The target is a LytR/AlgR family response regulator, a transcription factor from Actinomycetes; the sequence here may be a single domain of it. The binder is a 68-residue minibinder with two helices.

Target: MNAAVDYPQTAPASLRVLAVDDEPPALDELAFLLRADPRVAKVTTATDATEALRVLRDTDVDAVFLDIRMPGLDGMELARLLARFAKPPAIVFVTAYDDRAAEAFDLGVTDYVRKPVQADRVAESLRRG

Starting binder: MSERELEIRIETKEALQESEEEIYEILKAKYPGASEEEIDEIWDEIYEILEEIYEKRLLELLEEEEEQ

Co-folded model of the target and the binder:
Amino acid sequence: MNAAVDYPQTAPASLRVLAVDDEPPALDELAFLLRADPRVAKVTTATDATEALRVLRDTDVDAVFLDIRMPGLDGMELARLLARFAKPPAIVFVTAYDDRAAEAFDLGVTDYVRKPVQADRVAESLRRG
Amino acid sequence: MSERELEIRIETKEALQESEEEIYEILKAKYPGASEEEIDEIWDEIYEILEEIYEKRLLELLEEEEEQ
């Protein structure tokens, strides 16, 4: 049904995406959905905020898909740091929790996606970012 | 290099310094059993990474401005 979007007829895949979640099954599922989208050229994964920051240091990232609840620095705290960069990446929260949506809105994040994640919801987030 | 580049670096550095206390208190709350020395070590690692990211993103911004 999405024939019009499955050949990004305008360009090859270009988005470089970082997915962050401390639960490996959730991270693997999100990474799979992202890699299946024709706009995505690369997906890198991280299991905590420090690893995510190392990826941002070492590679180019256009968008970060980020779980809120993580040990150490959590996803909201990480998003606040990212938002202060001179050229911040697009931020999409993907989380089982929706009690932080107002705070996410105040940060100006691109999207706020409730788990369990579905392919068409991921595709919509990528169109926004 | 440029005066604009220098101003952006200074502003980025000031923004990182403004975040330092907030993040330090967050780390203390997230690791209540950790000593101040352990928190300092975690913060030092994070600060080094953040500084490198700020510099990379600043350079990207300046390169975009030169293309115009």

The site spans two helical stretches of the target, Thr50 to Arg57 and Glu77 to Arg84, and the loops beside them. All structures are computed, and every statement about binding rests on a prediction for the interface, not a measurement. Each step is compared with the working design, the best so far. Initially that is the starting binder, which the model cannot place reliably on the target.

## Step 1: K30R+I53F

Binder Lys30, in helix 1, becomes arginine, and Ile53, in helix 2, becomes phenylalanine. Neither has contacts we can assign yet. The variant ranks lower. Its placement remains uncertain, so there is no structural explanation to offer.

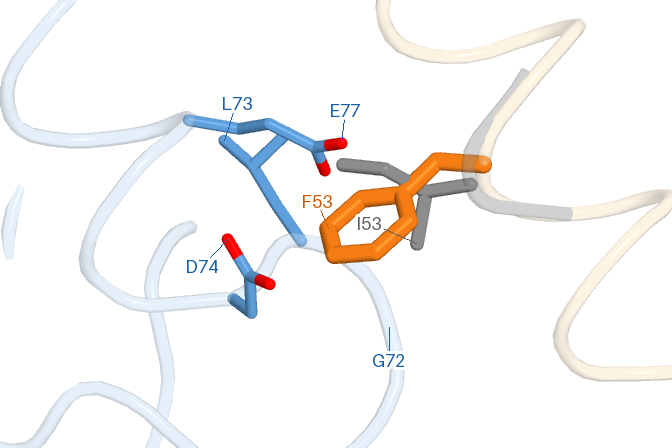
I53F near target Gly72, Leu73, Asp74 and Glu77, with old side chains gray, new ones orange and target residues blue throughout the close-ups. The close-ups each come from a single predicted structure, whose polar contacts are dashed; some don't hold up in repeat predictions, and the text doesn't count them.

## Step 2: E45D+I49D+Y54L

These mutations in the starting binder's helix 2 shorten an acid, add another and remove a ring. The variant underperforms in silico and still has no reliable pose. Aspartate is a poor helix former, which may contribute.

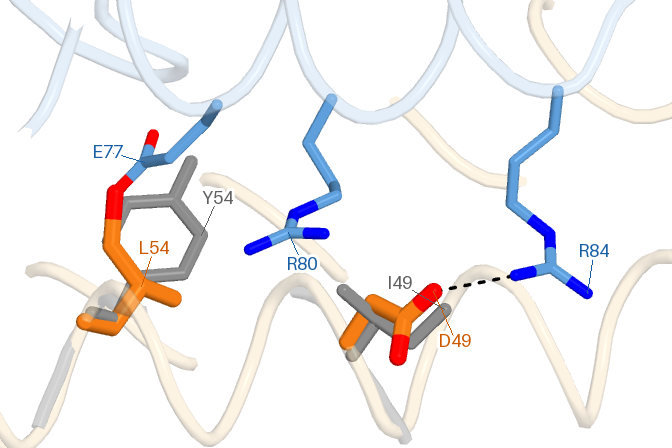
I49D and Y54L with target Glu77, Arg80 and Arg84.

## Step 3: E22Y+K56W

A charged residue on each binder helix, neither with known partners, turns aromatic. The design comes out behind in the prediction, and the added rings bring no defined interface.

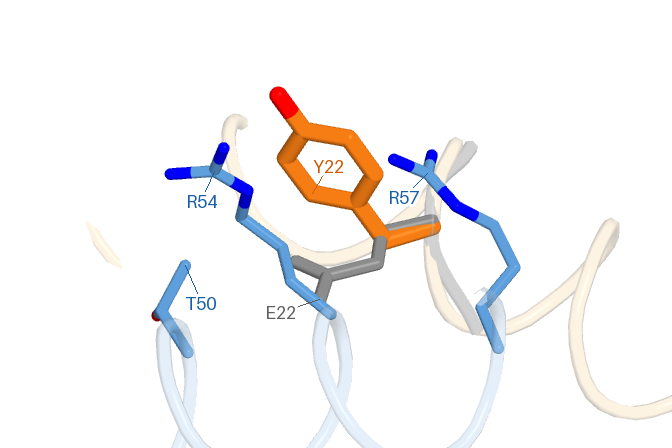
E22Y with target Thr50, Arg54 and Arg57.

## Step 4: E52V+I53W

Neighbors in helix 2 of the starting binder become valine and tryptophan. By the model, this variant is less likely to bind. With both poses uncertain, contacts cannot say why.

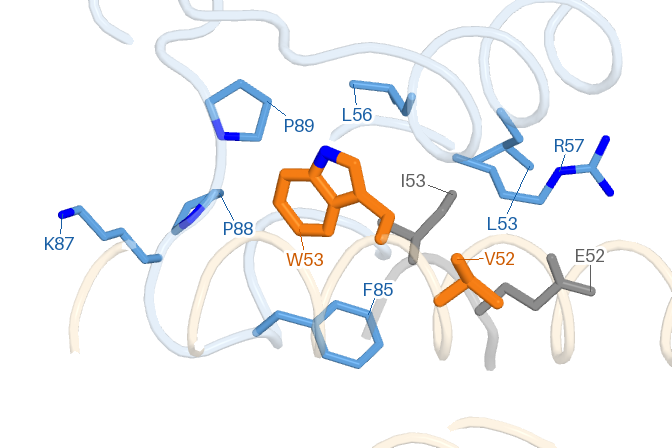
I53W and E52V with target Leu53, Leu56, Arg57 and Phe85.

## Step 5: I23V+I26V

Two isoleucines in binder helix 1, without assigned contacts, each lose a methyl group. The variant ranks far higher and becomes the working design.

A credible pose now appears. Binder Val23 rests against target Leu73 and Leu81, and Val26 against target Glu77. Slightly smaller side chains may let the helix seat closely, though we cannot divide the credit between them.

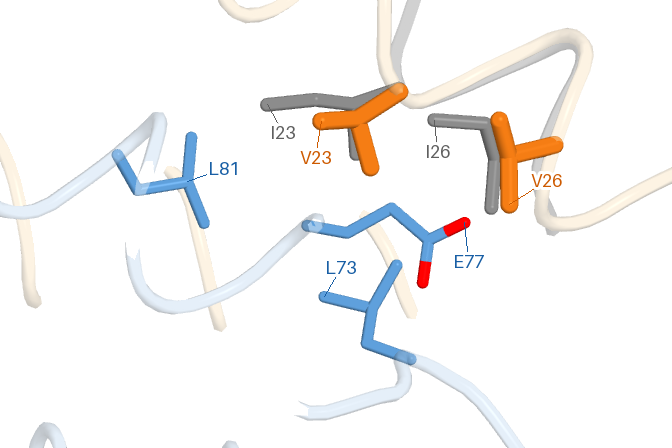
I26V and I23V with target Leu73, Glu77 and Leu81.

## Step 6: L50F+E52Y

Binder Leu50 touches target Leu53 and Leu81, while Glu52 lies along target Arg57 and forms a salt bridge with it. With both made aromatic, the design falls far behind in the prediction and loses its defined pose. Phenylalanine may crowd the leucines, and tyrosine cannot supply the charge.

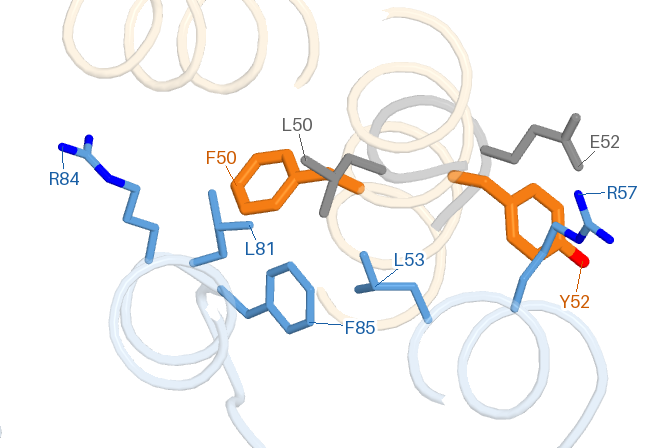
L50F and E52Y with target Leu53, Arg57, Leu81 and Phe85.

## Step 7: V26Y+I53Q

Binder Val26 contacts target Glu77, and Ile53 sits against target Leu56, Arg57 and Phe85. The double mutant is much less likely to bind, by the model, and its placement is unreliable. Bulk at 26 could obstruct the approach, while glutamine seems ill suited to the largely hydrophobic surroundings of 53.

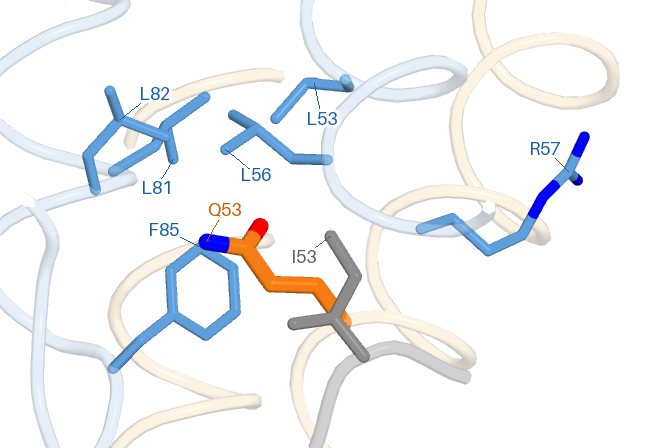
I53Q with target Leu53, Leu56, Arg57 and Phe85.

## Step 8: V23Y+V26F+E52S

The binder valines facing target Leu73, Leu81 and Glu77 become aromatic, and serine replaces the glutamate paired with target Arg57. The variant underperforms badly in silico, with no trustworthy pose. Rings probably overfill the space the valines occupy, although removing the acid may also matter.

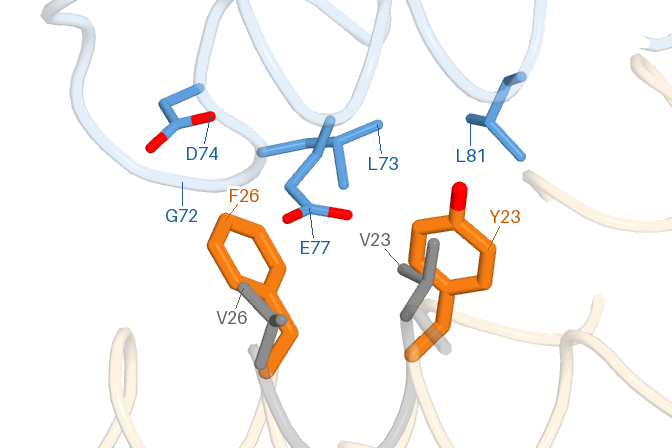
V26F and V23Y with target Leu73, Glu77 and Leu81.

## Step 9: V23P+L50V+E64I

Binder Val23 and Leu50 both touch target Leu81, and Glu64 pairs with target Lys87. Their replacement ranks far lower, and the model can no longer settle on a pose. Proline may distort helix 1, valine shortens the reach at 50, and isoleucine forfeits the charge pair.

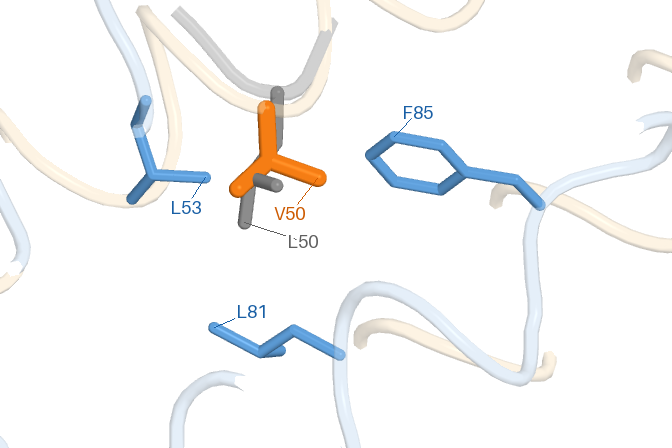
L50V with target Leu53, Leu81 and Phe85.

## Step 10: E25R+R57H+E67A

Binder Glu25 and Glu67 make no persistent target contacts. Binder Arg57 leans on target Phe85 and hydrogen-bonds to the backbone of target Lys87. The variant comes out far ahead in the prediction, and all three mutations join the working design.

Binder His57 lies against target Phe85 and Lys87, while Arg25 and Ala67 have no steady partners. Binder Lys56 gains hydrogen bonds to the target backbone at Leu56, Arg57 and Thr59. Some contacts go, including binder Ser19 to target Arg84 and binder Leu50 to target Leu81. A compact, mostly neutral histidine may suit this basic neighborhood and let helix 2 reseat, but its effect is not isolated.

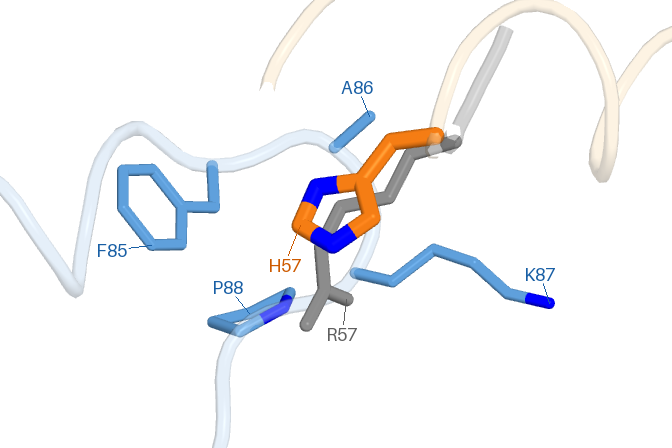
R57H with target Phe85, Ala86, Lys87 and Pro88.

## Step 11: E52Y+Y54Q+L61M

Binder Glu52 pairs with target Arg57, Tyr54 touches target Phe85, and Leu61 meets target Ala86 and Lys87. The triple mutant ranks much lower.

The new residues keep those neighbors, and Gln54 adds a hydrogen bond to the target's Ala86 backbone. However, the salt bridge at 52 disappears, as do binder Lys56's bonds to the backbone of target Leu56 and Arg57. These losses plausibly outweigh the gains.

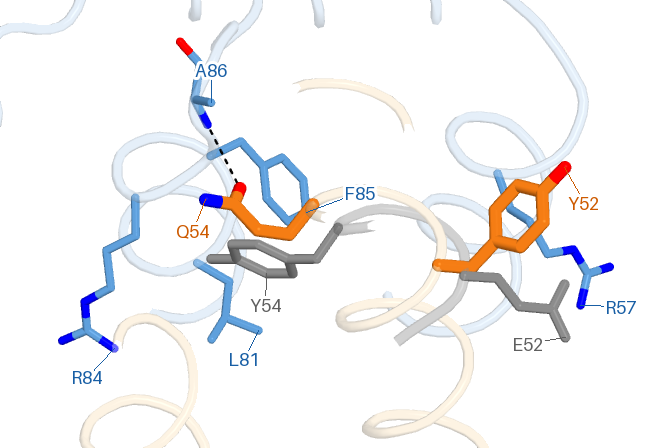
Y54Q and E52Y with target Arg57, Phe85 and Ala86.

## Step 12: A15K+Y54F+L61Q

Binder Ala15 grazes target Arg84, Tyr54 contacts target Phe85, and Leu61 covers target Ala86 and Lys87. By the model, the variant is less likely to bind.

Binder Lys15 hydrogen-bonds to the target's Arg84 backbone, and Phe54 touches target Arg84 and Phe85, but Gln61 only brushes target Ala86. Binder Lys30 also loses its salt bridges to target Asp74 and Glu77. Thinner packing at 61 and those lost bridges could account for the drop.

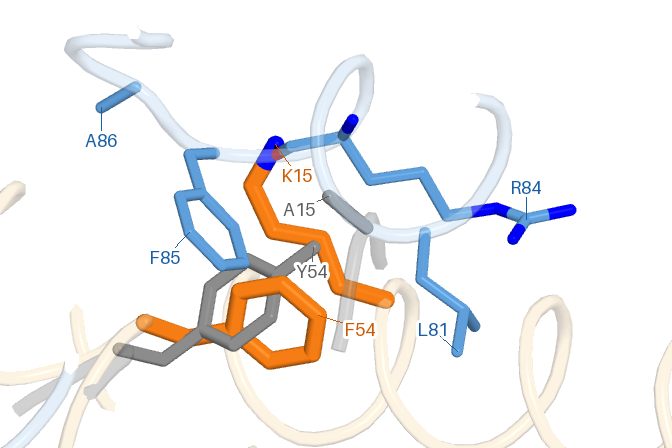
Y54F and A15K with target Leu81, Arg84, Phe85 and Ala86.

## Step 13: Y31F+I53K+E60Q

Binder Tyr31, in the loop, touches target Gly72. Ile53 nestles among target Leu53, Leu56, Arg57 and Phe85, and Glu60 pairs with target Lys87 while lying near target Asp60. The variant trails far behind in the prediction, without a dependable pose. I suspect lysine at 53, a positive charge in a hydrophobic patch beside an arginine, though the other mutations may contribute.

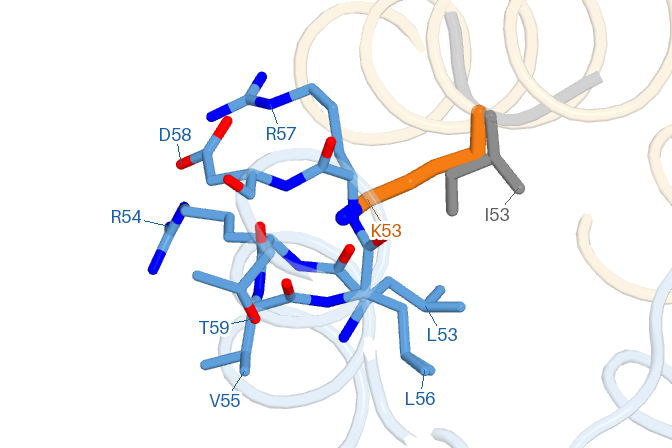
I53K with target Leu53, Arg54, Leu56 and Arg57.

## Step 14: I53W+K56A+E60Y

Binder Ile53 and Glu60 change again, now with Lys56, which bonds to the target backbone and pairs with target Asp60. This design underperforms heavily in silico and cannot be placed with confidence. Tryptophan may be too large for the patch, and the other mutations remove charges that helped anchor helix 2.

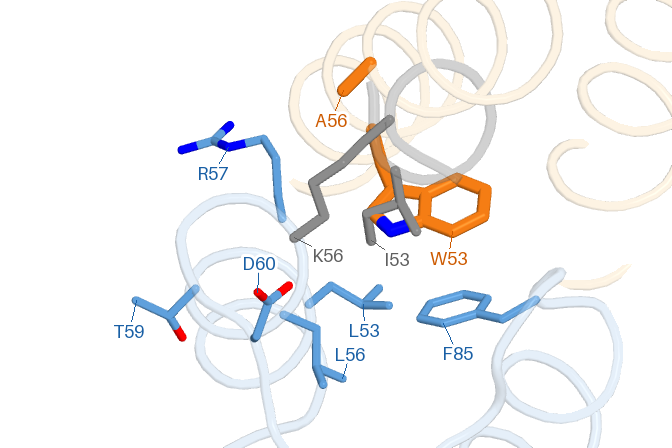
I53W and K56A with target Leu56, Arg57, Asp60 and Phe85.

## Step 15: M1P+Y54F

Binder Met1 has no regular partner, and Tyr54 rests on target Phe85. The variant ranks about level, so the working design stays.

Binder Pro1 also lacks steady contacts, while Phe54 touches target Arg84 and Phe85. The hydroxyl seems dispensable, which points to A15K or L61Q as the cost in step 12.

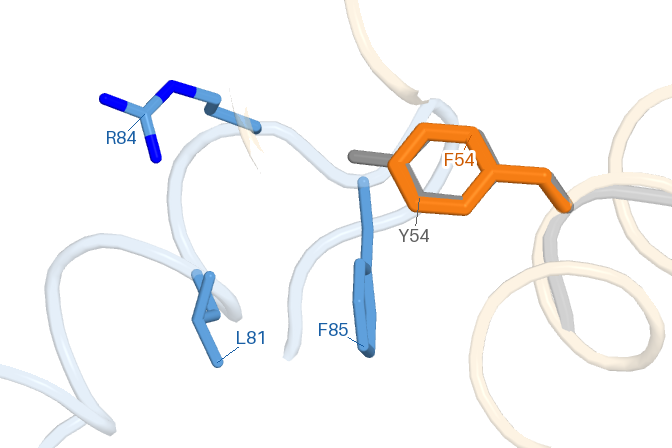
Y54F with target Leu81, Arg84 and Phe85.

## Step 16: V26P+E45Y+I49Q

Binder Val26 touches target Leu73 and Glu77. Glu45 meets target Thr50 and pairs with Arg54, and Ile49 lies against target Leu53, Arg54 and Arg57. The variant is far less likely to bind, by the model, and has no clear pose. A proline within helix 1, a lost charge pair and a more polar residue at 49 could each be responsible.

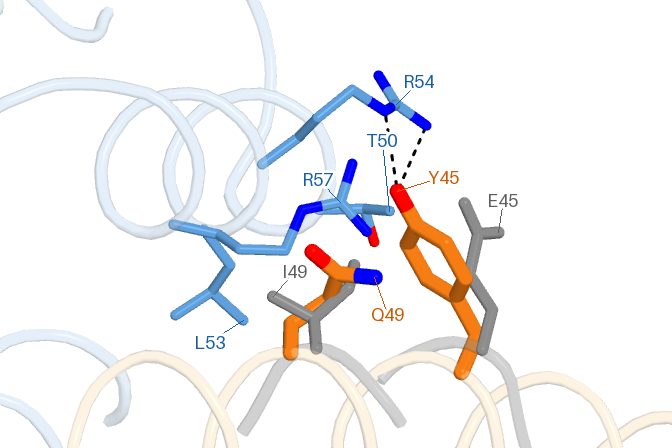
I49Q and E45Y with target Thr50, Leu53, Arg54 and Arg57.

## Step 17: V26K+Y31L

Lysine replaces binder Val26, beside target Leu73 and Glu77, and leucine replaces Tyr31, beside target Gly72. The pair ranks far lower.

Binder Leu31 keeps its contact. Lys26 touches target Glu77 without forming a salt bridge, leaves target Leu73 and approaches the like charge of target Arg80. That repulsion and lost packing are the likeliest explanation, though unproven.

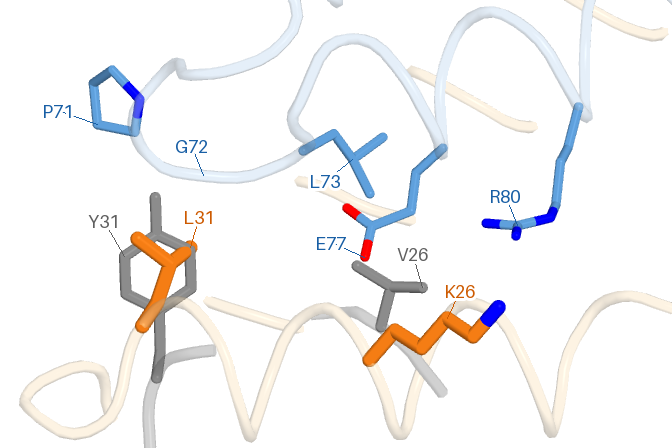
V26K and Y31L with target Gly72, Leu73, Glu77 and Arg80.

## Step 18: E18N+E22Q

Binder Glu18 forms a salt bridge with target Arg84, and Glu22 with target Arg80 and Arg84. Converting both to amides leaves the design behind in the prediction.

Binder Asn18 still touches target Arg84, and Gln22 hydrogen-bonds to it and to the target's Glu77 backbone. The charge pairs are gone, however, along with binder Lys30's bridges to target Asp74 and Glu77. Neutral hydrogen bonds apparently do not compensate.

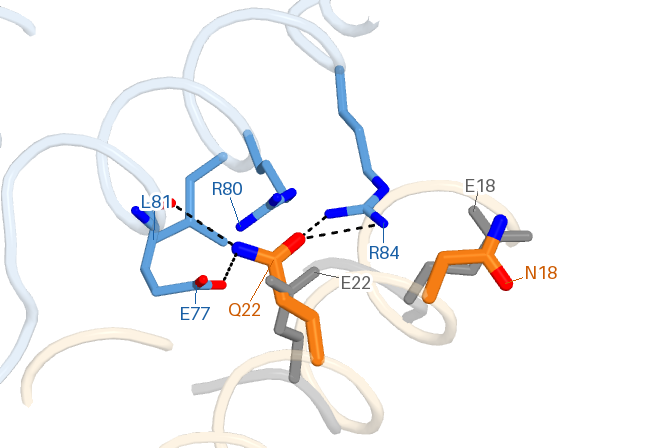
E22Q and E18N with target Glu77, Arg80, Leu81 and Arg84.

## What the target wants

The best design overall is that of step 10, carrying I23V+E25R+I26V+R57H+E67A. It far outperforms the start in silico and has a confidently predicted interface.

Final binder: MSERELEIRIETKEALQESEEEVYRVLKAKYPGASEEEIDEIWDEIYEILEEIYEKHLLELLEEEEAQ

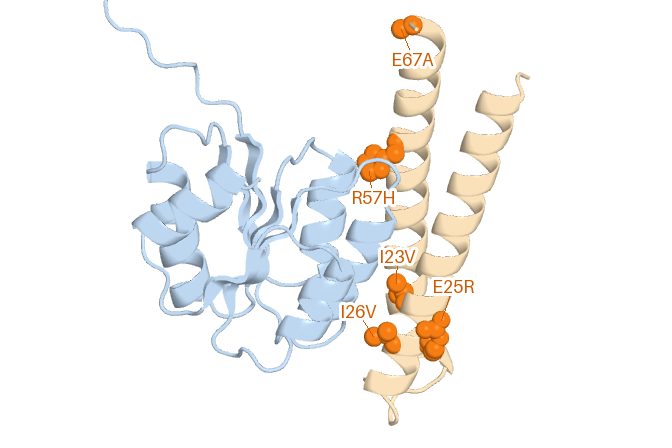
The final complex, with the target pale blue, the binder pale orange and side chains that differ from the start as orange spheres.

The predictions favor compact hydrophobic side chains at the center: binder Val23 and Val26 against target Leu81, Leu73 and Glu77, and binder Ile49 and Ile53 against the patch around target Leu53. Near target Phe85 to Lys87, they favor the binder's combination of His57, Leu61 and a ring at 54, either tyrosine or phenylalanine.

Around this center, they favor complementary charges. Binder Glu18 and Glu22 face target Arg80 and Arg84, Glu45 faces target Arg54, Glu52 faces target Arg57, and Glu60 and Glu64 face target Lys87. Binder Lys30 pairs with target Asp74 and Glu77, and Lys56 with target Asp60 and the nearby backbone.

The models argue against bulk or proline at binder positions 23 and 26, lysine at 26, aromatic or polar residues at 53, and neutralizing the paired charges. Since every step changes several residues at once, these preferences for individual positions remain inferences.